# Designing a minibinder against OprF

The target is the major porin and structural outer membrane porin OprF from Bacteroidota, possibly a single domain of it.

Target sequence: MVLENIFFELDSYELRSESKIELDGLADFLRDNPTVSILIGGHTDNLGQAAYNQSLSENRAKSVYSYLVKGGVDASRLKYKGFGMNQPIADNETEEGRAKNRRTEITIL

Starting binder: DDEIEANLLKLAEENFDEQTQRAMRKMMREMRELAERGELRLRSAARTIRRLAKKYGVPRKNLRQVEDFMDTYALYLLAEAELAKRAAQ

Backbone model:
Amino acid sequence: MVLENIFFELDSYELRSESKIELDGLADFLRDNPTVSILIGGHTDNLGQAAYNQSLSENRAKSVYSYLVKGGVDASRLKYKGFGMNQPIADNETEEGRAKNRRTEITIL
Amino acid sequence: DDEIEANLLKLAEENFDEQTQRAMRKMMREMRELAERGELRLRSAARTIRRLAKKYGVPRKNLRQVEDFMDTYALYLLAEAELAKRAAQ
């Protein structure tokens, strides 16, 4: 784990399984903190094939990136990457854990 | 932007059975129509997705994956709507 991930304070639990509610909060954070740059990380649970999950997570991260750029955030402040199912934060054997793994993570760069 | 939608359509075709794909295409069409009318909102997207999944009969075995897929598609549509909004200014 990268130490910067530990310092993610964009109310990190609000960016997990409910990331669509939290996207406006991310946009506001970036507007309020114009020198901040971020990595947008897409993640899935383990349902489906690894290649499917890799592609879905990349497109999720890219969609968040696109939303922010089109909303006026300078693209030079933003990077995105799909991590597929390879970085679980909870137990994929339960639906509760899988819901937590279906998330977008933000890392301050 | 067309790349994201093309990728998602290909993912749906390659990873879901025919019954589920038919439901997903109907969901995607209606979500796009809502977005074009300014009626797809970030705060209510989850509720809209659940409503459409029920409306179009997404099989229970695929429901979670379809909802997760549609979350990504909704983000794409909202990004497209943001571009259209700025182009009109």

All structures and binding effects here are computed, not measured.

## Design 1: T72W

Put simply, T72W is predicted to make the binder stick much less tightly. Binder T72, in helix 4, rests against target L56, N59 and R60 and hydrogen-bonds to R60. With tryptophan there, the binder cannot be placed reliably, which suggests too little room for the ring. The starting design stays.

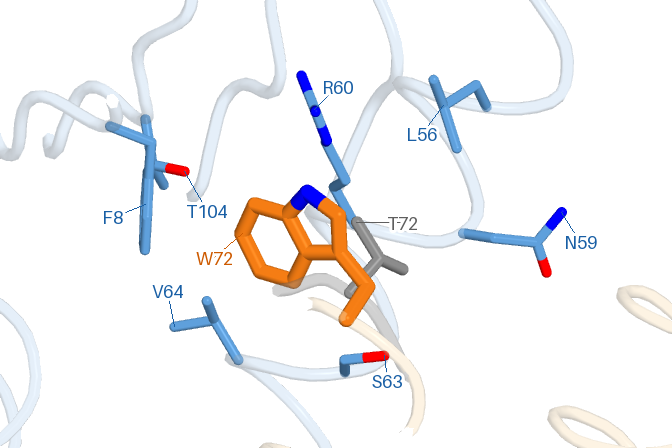
T72W near target L56, N59 and R60, with the old side chain gray, the new one orange and target residues blue. These views use one predicted model apiece and draw its polar contacts as dashes; a bond that most other predictions lack is treated as absent in the text.

## Design 2: L83F

The predicted outcome for L83F, against the starting design, is a wash. Leucine and phenylalanine both lie against target K70 from late in helix 4, so the larger ring finds no new partner. The edit is dropped.

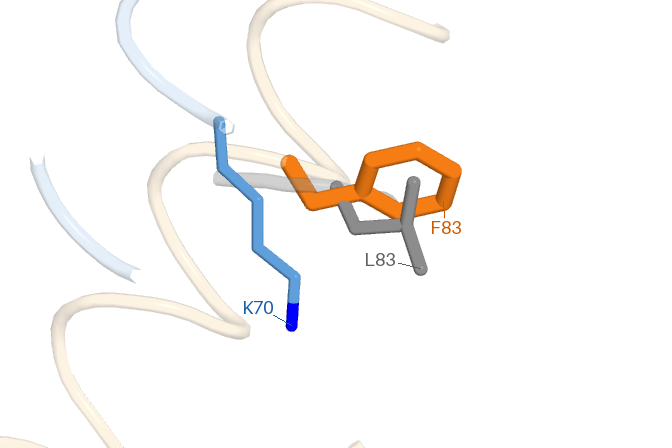
L83F beside target K70.

## Design 3: R64Q

The computed verdict on R64Q is beneficial, and it becomes the best design so far. The helix 4 arginine forms a salt bridge with target E95, whereas glutamine lies against target R102. Removing a positive charge near that arginine may outweigh the lost bridge.

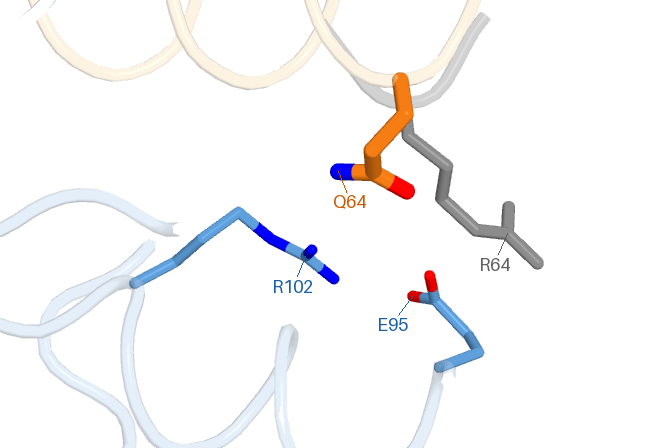
R64Q with target E95 and R102.

## Design 4: D71Q

D71Q is predicted to leave the binder sticking about as before. The helix 4 aspartate only grazes target R60, and glutamine finds no lasting partner. Binder R43 gains a salt bridge with target E22, to no evident benefit. The edit is not kept.

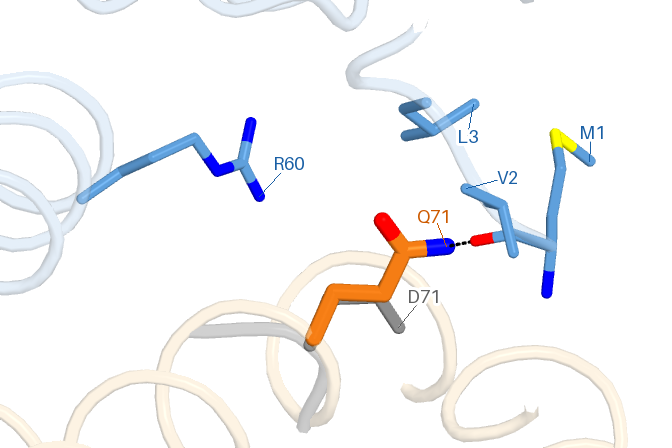
D71Q with target M1, V2, L3 and R60.

## Design 5: E80F

For E80F, the predicted outcome against the best design so far is a loss. The helix 4 glutamate pairs with target K70, while phenylalanine makes no stable contact. The missing salt bridge is the likely cost, and E80 stays.

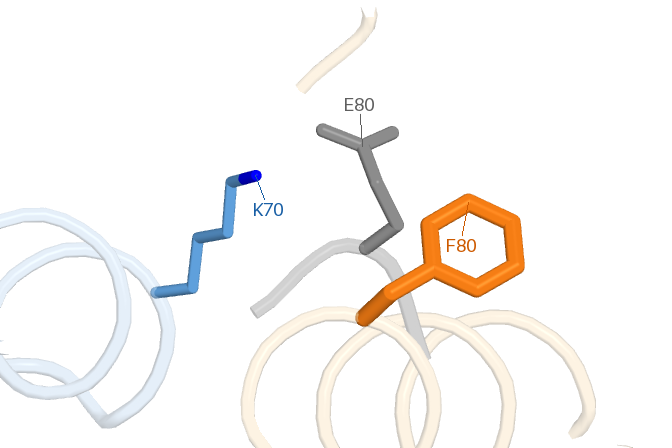
E80F beside target K70.

## Design 6: Q65M

Q65M is judged beneficial in the predictions and is carried forward. From helix 4, glutamine touches only target L47, but methionine also reaches G48 and Y52. Its flexible, nonpolar side chain probably covers this hydrophobic patch better than an amide can.

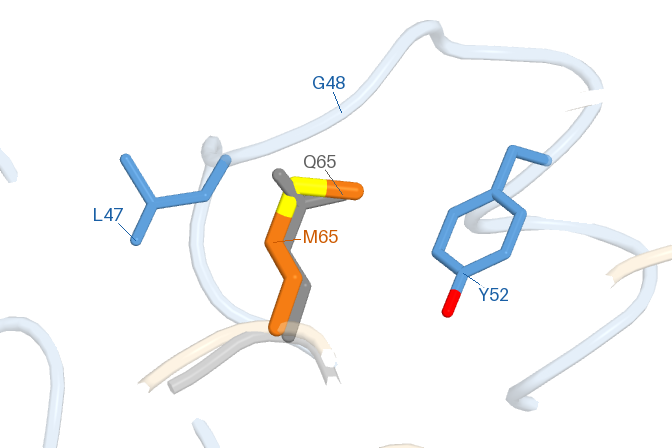
Q65M with target L47, G48 and Y52.

## Design 7: I4Y

Put simply, I4Y is expected to loosen binding greatly. In helix 1, isoleucine leans on target K62. Tyrosine keeps that contact and adds hydrogen bonds to target S63 and the N59 backbone.

However, binder E3 loses its salt bridge with K62, N7 its hydrogen bond to N59, and E82 its contact with target G71. The ring seems to disrupt more than it adds, so I4 stays.

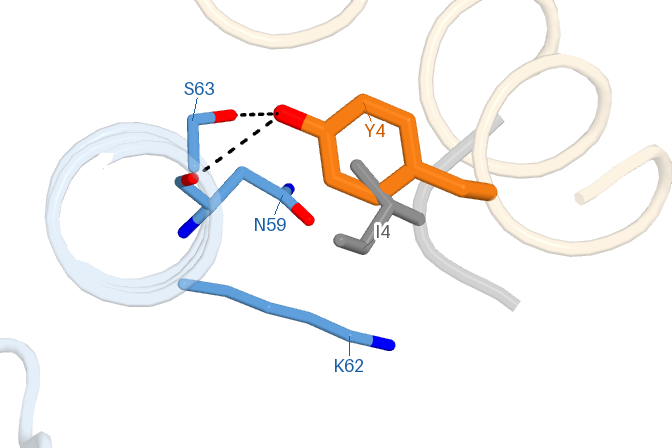
I4Y with target N59, K62 and S63.

## Design 8: Q64E/T72D/L75K/L83Y

The predicted outcome for Q64E/T72D/L75K/L83Y is a large loss, and the set is discarded. No dependable binding arrangement emerges from these helix 4 edits. Previously, Q64 touched target L47 and R102, T72 sat against L56, N59 and R60, and L83 met K70.

L75 lay lightly against target L23, R60, S63 and V64. Burying charges at binder positions 72 and 75 could be costly, but no edit is isolated.

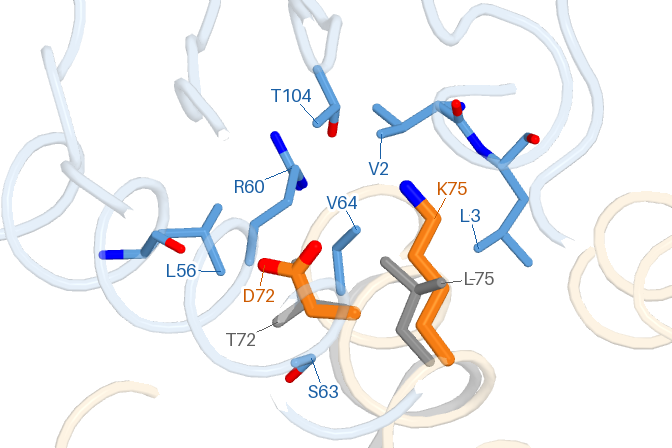
T72D and L75K laid onto the earlier design's pose, near target L56, R60, S63 and V64.

## Design 9: L11A/L42A/A79F/L83V

The computed verdict on L11A/L42A/A79F/L83V is inconsequential, and the set is not kept. In helix 1, alanine 11 gives up leucine's hold on target L56 and only brushes Y52 and S55. Loop residue 42 loses target E22 and L23.

In exchange, F79 reaches target L23, S63 and V64, keeping Y67 but not S66, and V83 touches both Y67 and K70. The binder shifts, and its D68 swaps salt-bridge partners from target R60 to R102. Gains and losses may cancel.

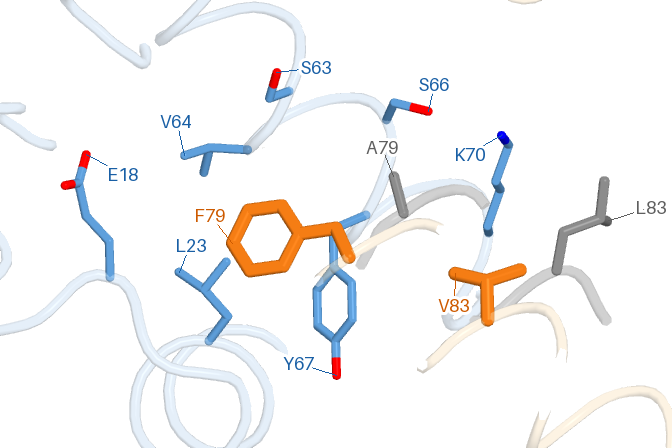
A79F and L83V with target L23, S63, V64, Y67 and K70.

## Design 10: R43H/D71R/A74Q/L75Q

R43H/D71R/A74Q/L75Q is predicted to make the binder stick far less tightly, and is dropped. Its position on the target becomes uncertain. The edits remove loop residue R43's salt bridge with target E22 and make position 75 polar beside target L23 and V64.

Binder D71 and A74 had no stable contacts, although an arginine at 71 might repel target R60. Any of these changes could contribute.

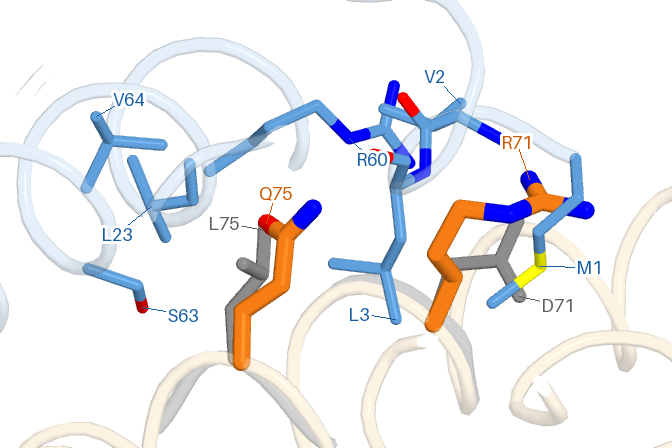
L75Q and D71R laid onto the earlier design's pose, near target L23, R60, S63 and V64.

## Design 11: E18P/T20S/S44G/L83E

Against the best design so far, E18P/T20S/S44G/L83E is a predicted gain, and all four edits are kept. Binder positions 18 and 20 in helix 2, and 44 in a loop, have no lasting target contact before or after.

E83 preserves leucine's contact with target K70 and adds a salt bridge, while binder L42 picks up target D24. The charge pair is a plausible cause, but it is not tested alone.

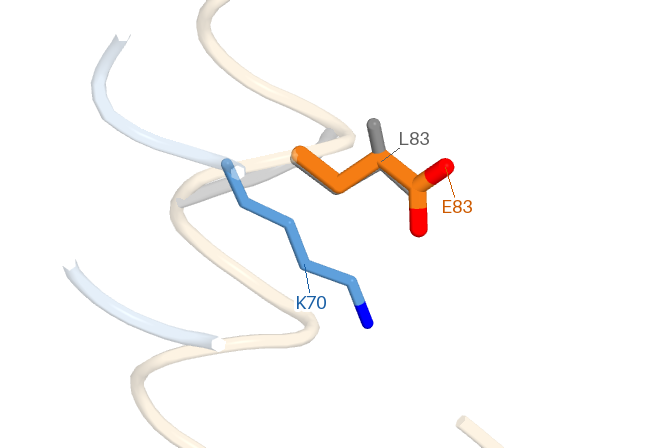
L83E beside target K70.

## Design 12: L11Y/Q64F/E80H

The predictions rate L11Y/Q64F/E80H strongly detrimental, and it is set aside. No trustworthy model of the complex results. Large rings replace L11, which fitted against target Y52, S55 and L56, and Q64, which touched L47 and R102. E80H also removes the acid that paired with target K70. Crowding and lost attraction are both possible explanations.

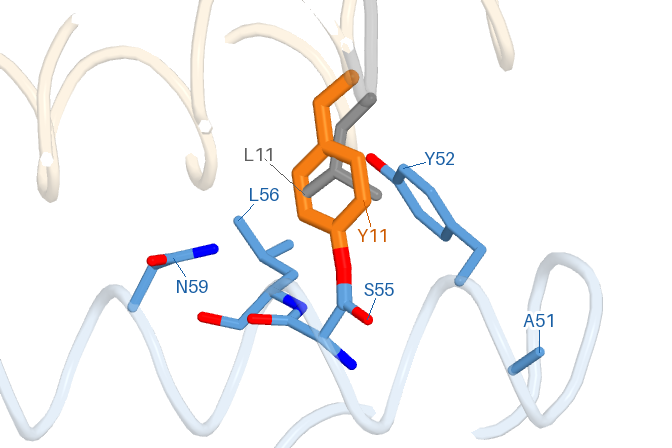
L11Y with target Y52, S55, L56 and N59.

## Design 13: E67R/A79E/R86H

Put simply, E67R/A79E/R86H is expected to weaken binding sharply, so these helix 4 edits are dropped. E79 keeps alanine's contacts with target S66 and Y67 and adds a salt bridge to K70. But H86 loses arginine's hydrogen bond to the K70 backbone and its contacts with target G71 and G72.

Binder position 67 loses a faint contact with target M1, and L42, A46 and L75 each lose a partner. The new bridge evidently cannot compensate.

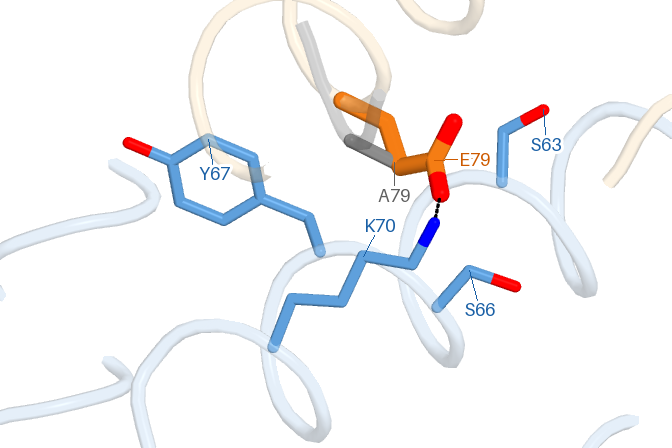
A79E with target S63, S66, Y67 and K70.

## Design 14: R41P

The computed outcome for R41P is a gain, making it the best design so far. Neither residue holds a contact with the target from this loop position. Next door, however, binder L42 leaves target L23 and D24 and forms backbone-to-backbone hydrogen bonds with K20 and I21, while binder R43 moves off E22.

Proline restricts backbone motion, so it may hold the loop in a shape suited to that pairing.

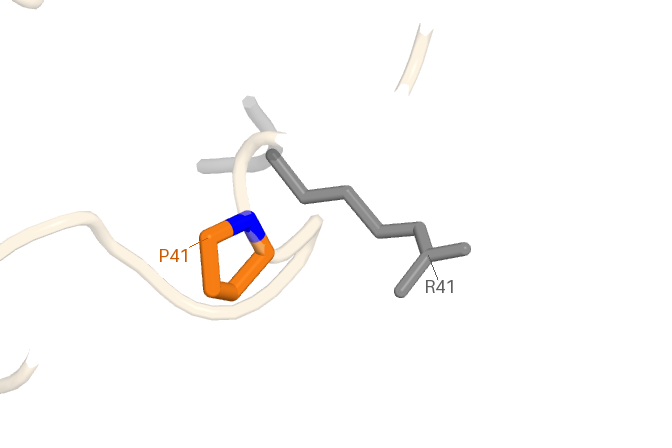
R41P, with the old binder laid onto the new pose and no target residue close enough to draw.

## Design 15: D1Y/L11P/L42R/A79V

The predicted verdict on D1Y/L11P/L42R/A79V is detrimental, and the set is not kept. Y1 loses a marginal contact with target K70. Proline 11 retains only S55 of leucine's partners and may distort helix 1, where I4 loses target K62 and N7's side chain loses its hydrogen bond to N59.

R42 keeps the backbone pairing with target K20 and I21 but puts a positive charge beside K20. V79 adds contacts with target S63 and K70, apparently not enough to offset the losses.

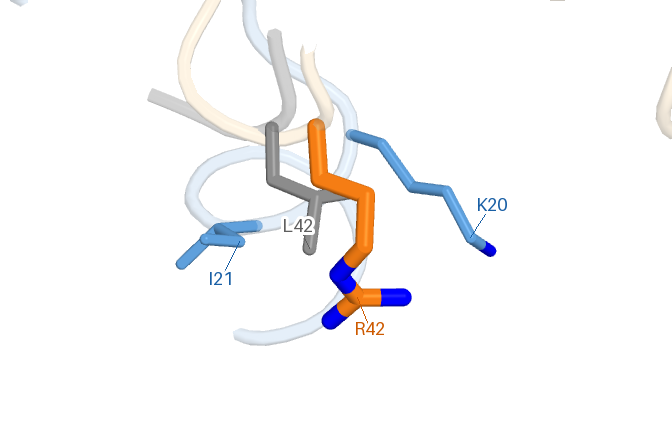
L42R with target K20 and I21.

## Design 16: R50K/D71Q/A74H

R50K/D71Q/A74H is predicted to make the binder stick more tightly, and is carried forward. Position 50, in helix 3, has no stable target contact either way. Where D71 only grazed target R60, Q71 hydrogen-bonds to target E18 and the backbone of S17 and E18, and H74 brushes E18.

Binder Q64 trades target R102 for E95 and a hydrogen bond to R98, while T72 loses its hydrogen bond to R60. D71Q alone made no difference in Design 4, so any benefit from it probably depends on the accompanying or intervening edits.

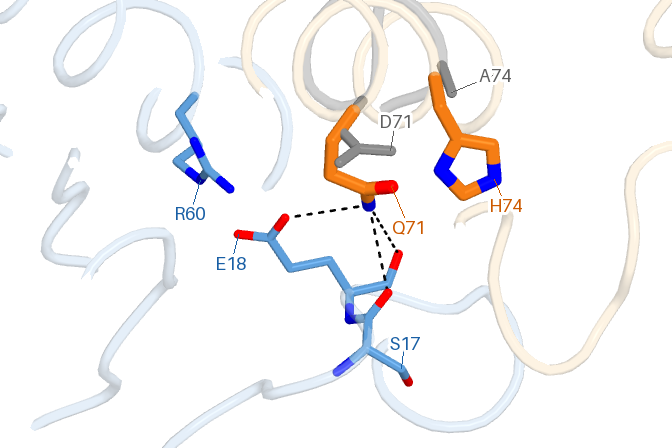
D71Q and A74H with target S17, E18 and R60.

## Design 17: N7Y/M65Q/Q71T

Compared with the best design so far, N7Y/M65Q/Q71T is a predicted loss, and is dropped. In helix 1, Y7 moves asparagine's hydrogen bond from target N59 to S55, and binder L11 loses target L56.

Q65 gives up target G48 and Y52, undoing Design 6, and the shorter T71 loses the hydrogen bonds to target S17 and E18. Each change could share the blame.

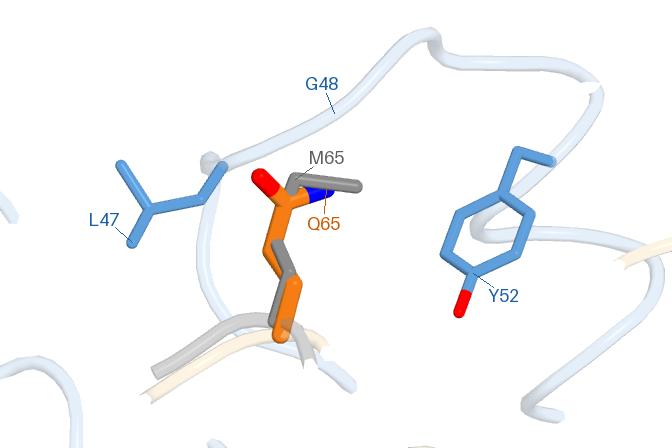
M65Q with target L47, G48 and Y52.

## What the target wants

The overall best is Design 16, with a confidently modelled interface and predicted binding far better than the start. It carries E18P/T20S/R41P/S44G/R50K/R64Q/Q65M/D71Q/A74H/L83E.

Final binder: DDEIEANLLKLAEENFDPQSQRAMRKMMREMRELAERGELPLRGAARTIKRLAKKYGVPRKNLQMVEDFMQTYHLYLLAEAEEAKRAAQ

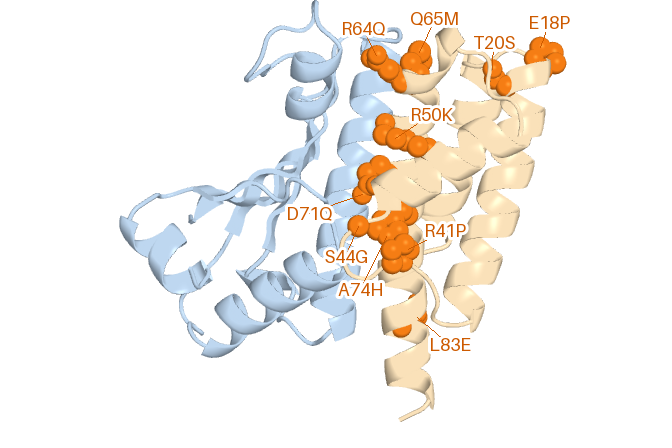
The final complex, with the target pale blue, the binder pale orange and side chains that differ from the start as orange spheres.

The predictions favor an interface carried by binder helices 1 and 4. Nonpolar L11 and M65 cover the patch around target L47, Y52 and L56, while compact I4, N7 and T72 fit along target N59 to K62. Leucine at 75 meets target V64, and A79 sits against S66 and Y67.

Around this core, the favored design pairs binder E3, D68 and E83 with target K62, R60 and K70, and its R86 bonds to the K70 backbone. Glutamines at 64 and 71 supply hydrogen bonds, and proline at 41 appears to set up L42's backbone pairing with target K20 and I21.

The predictions argue against large rings at binder positions 4 and 72, and against trading E80 for phenylalanine. More tentatively, since these edits come only in groups, they discourage charge at 72, polar residues at 75, proline or tyrosine at 11, and giving up R86.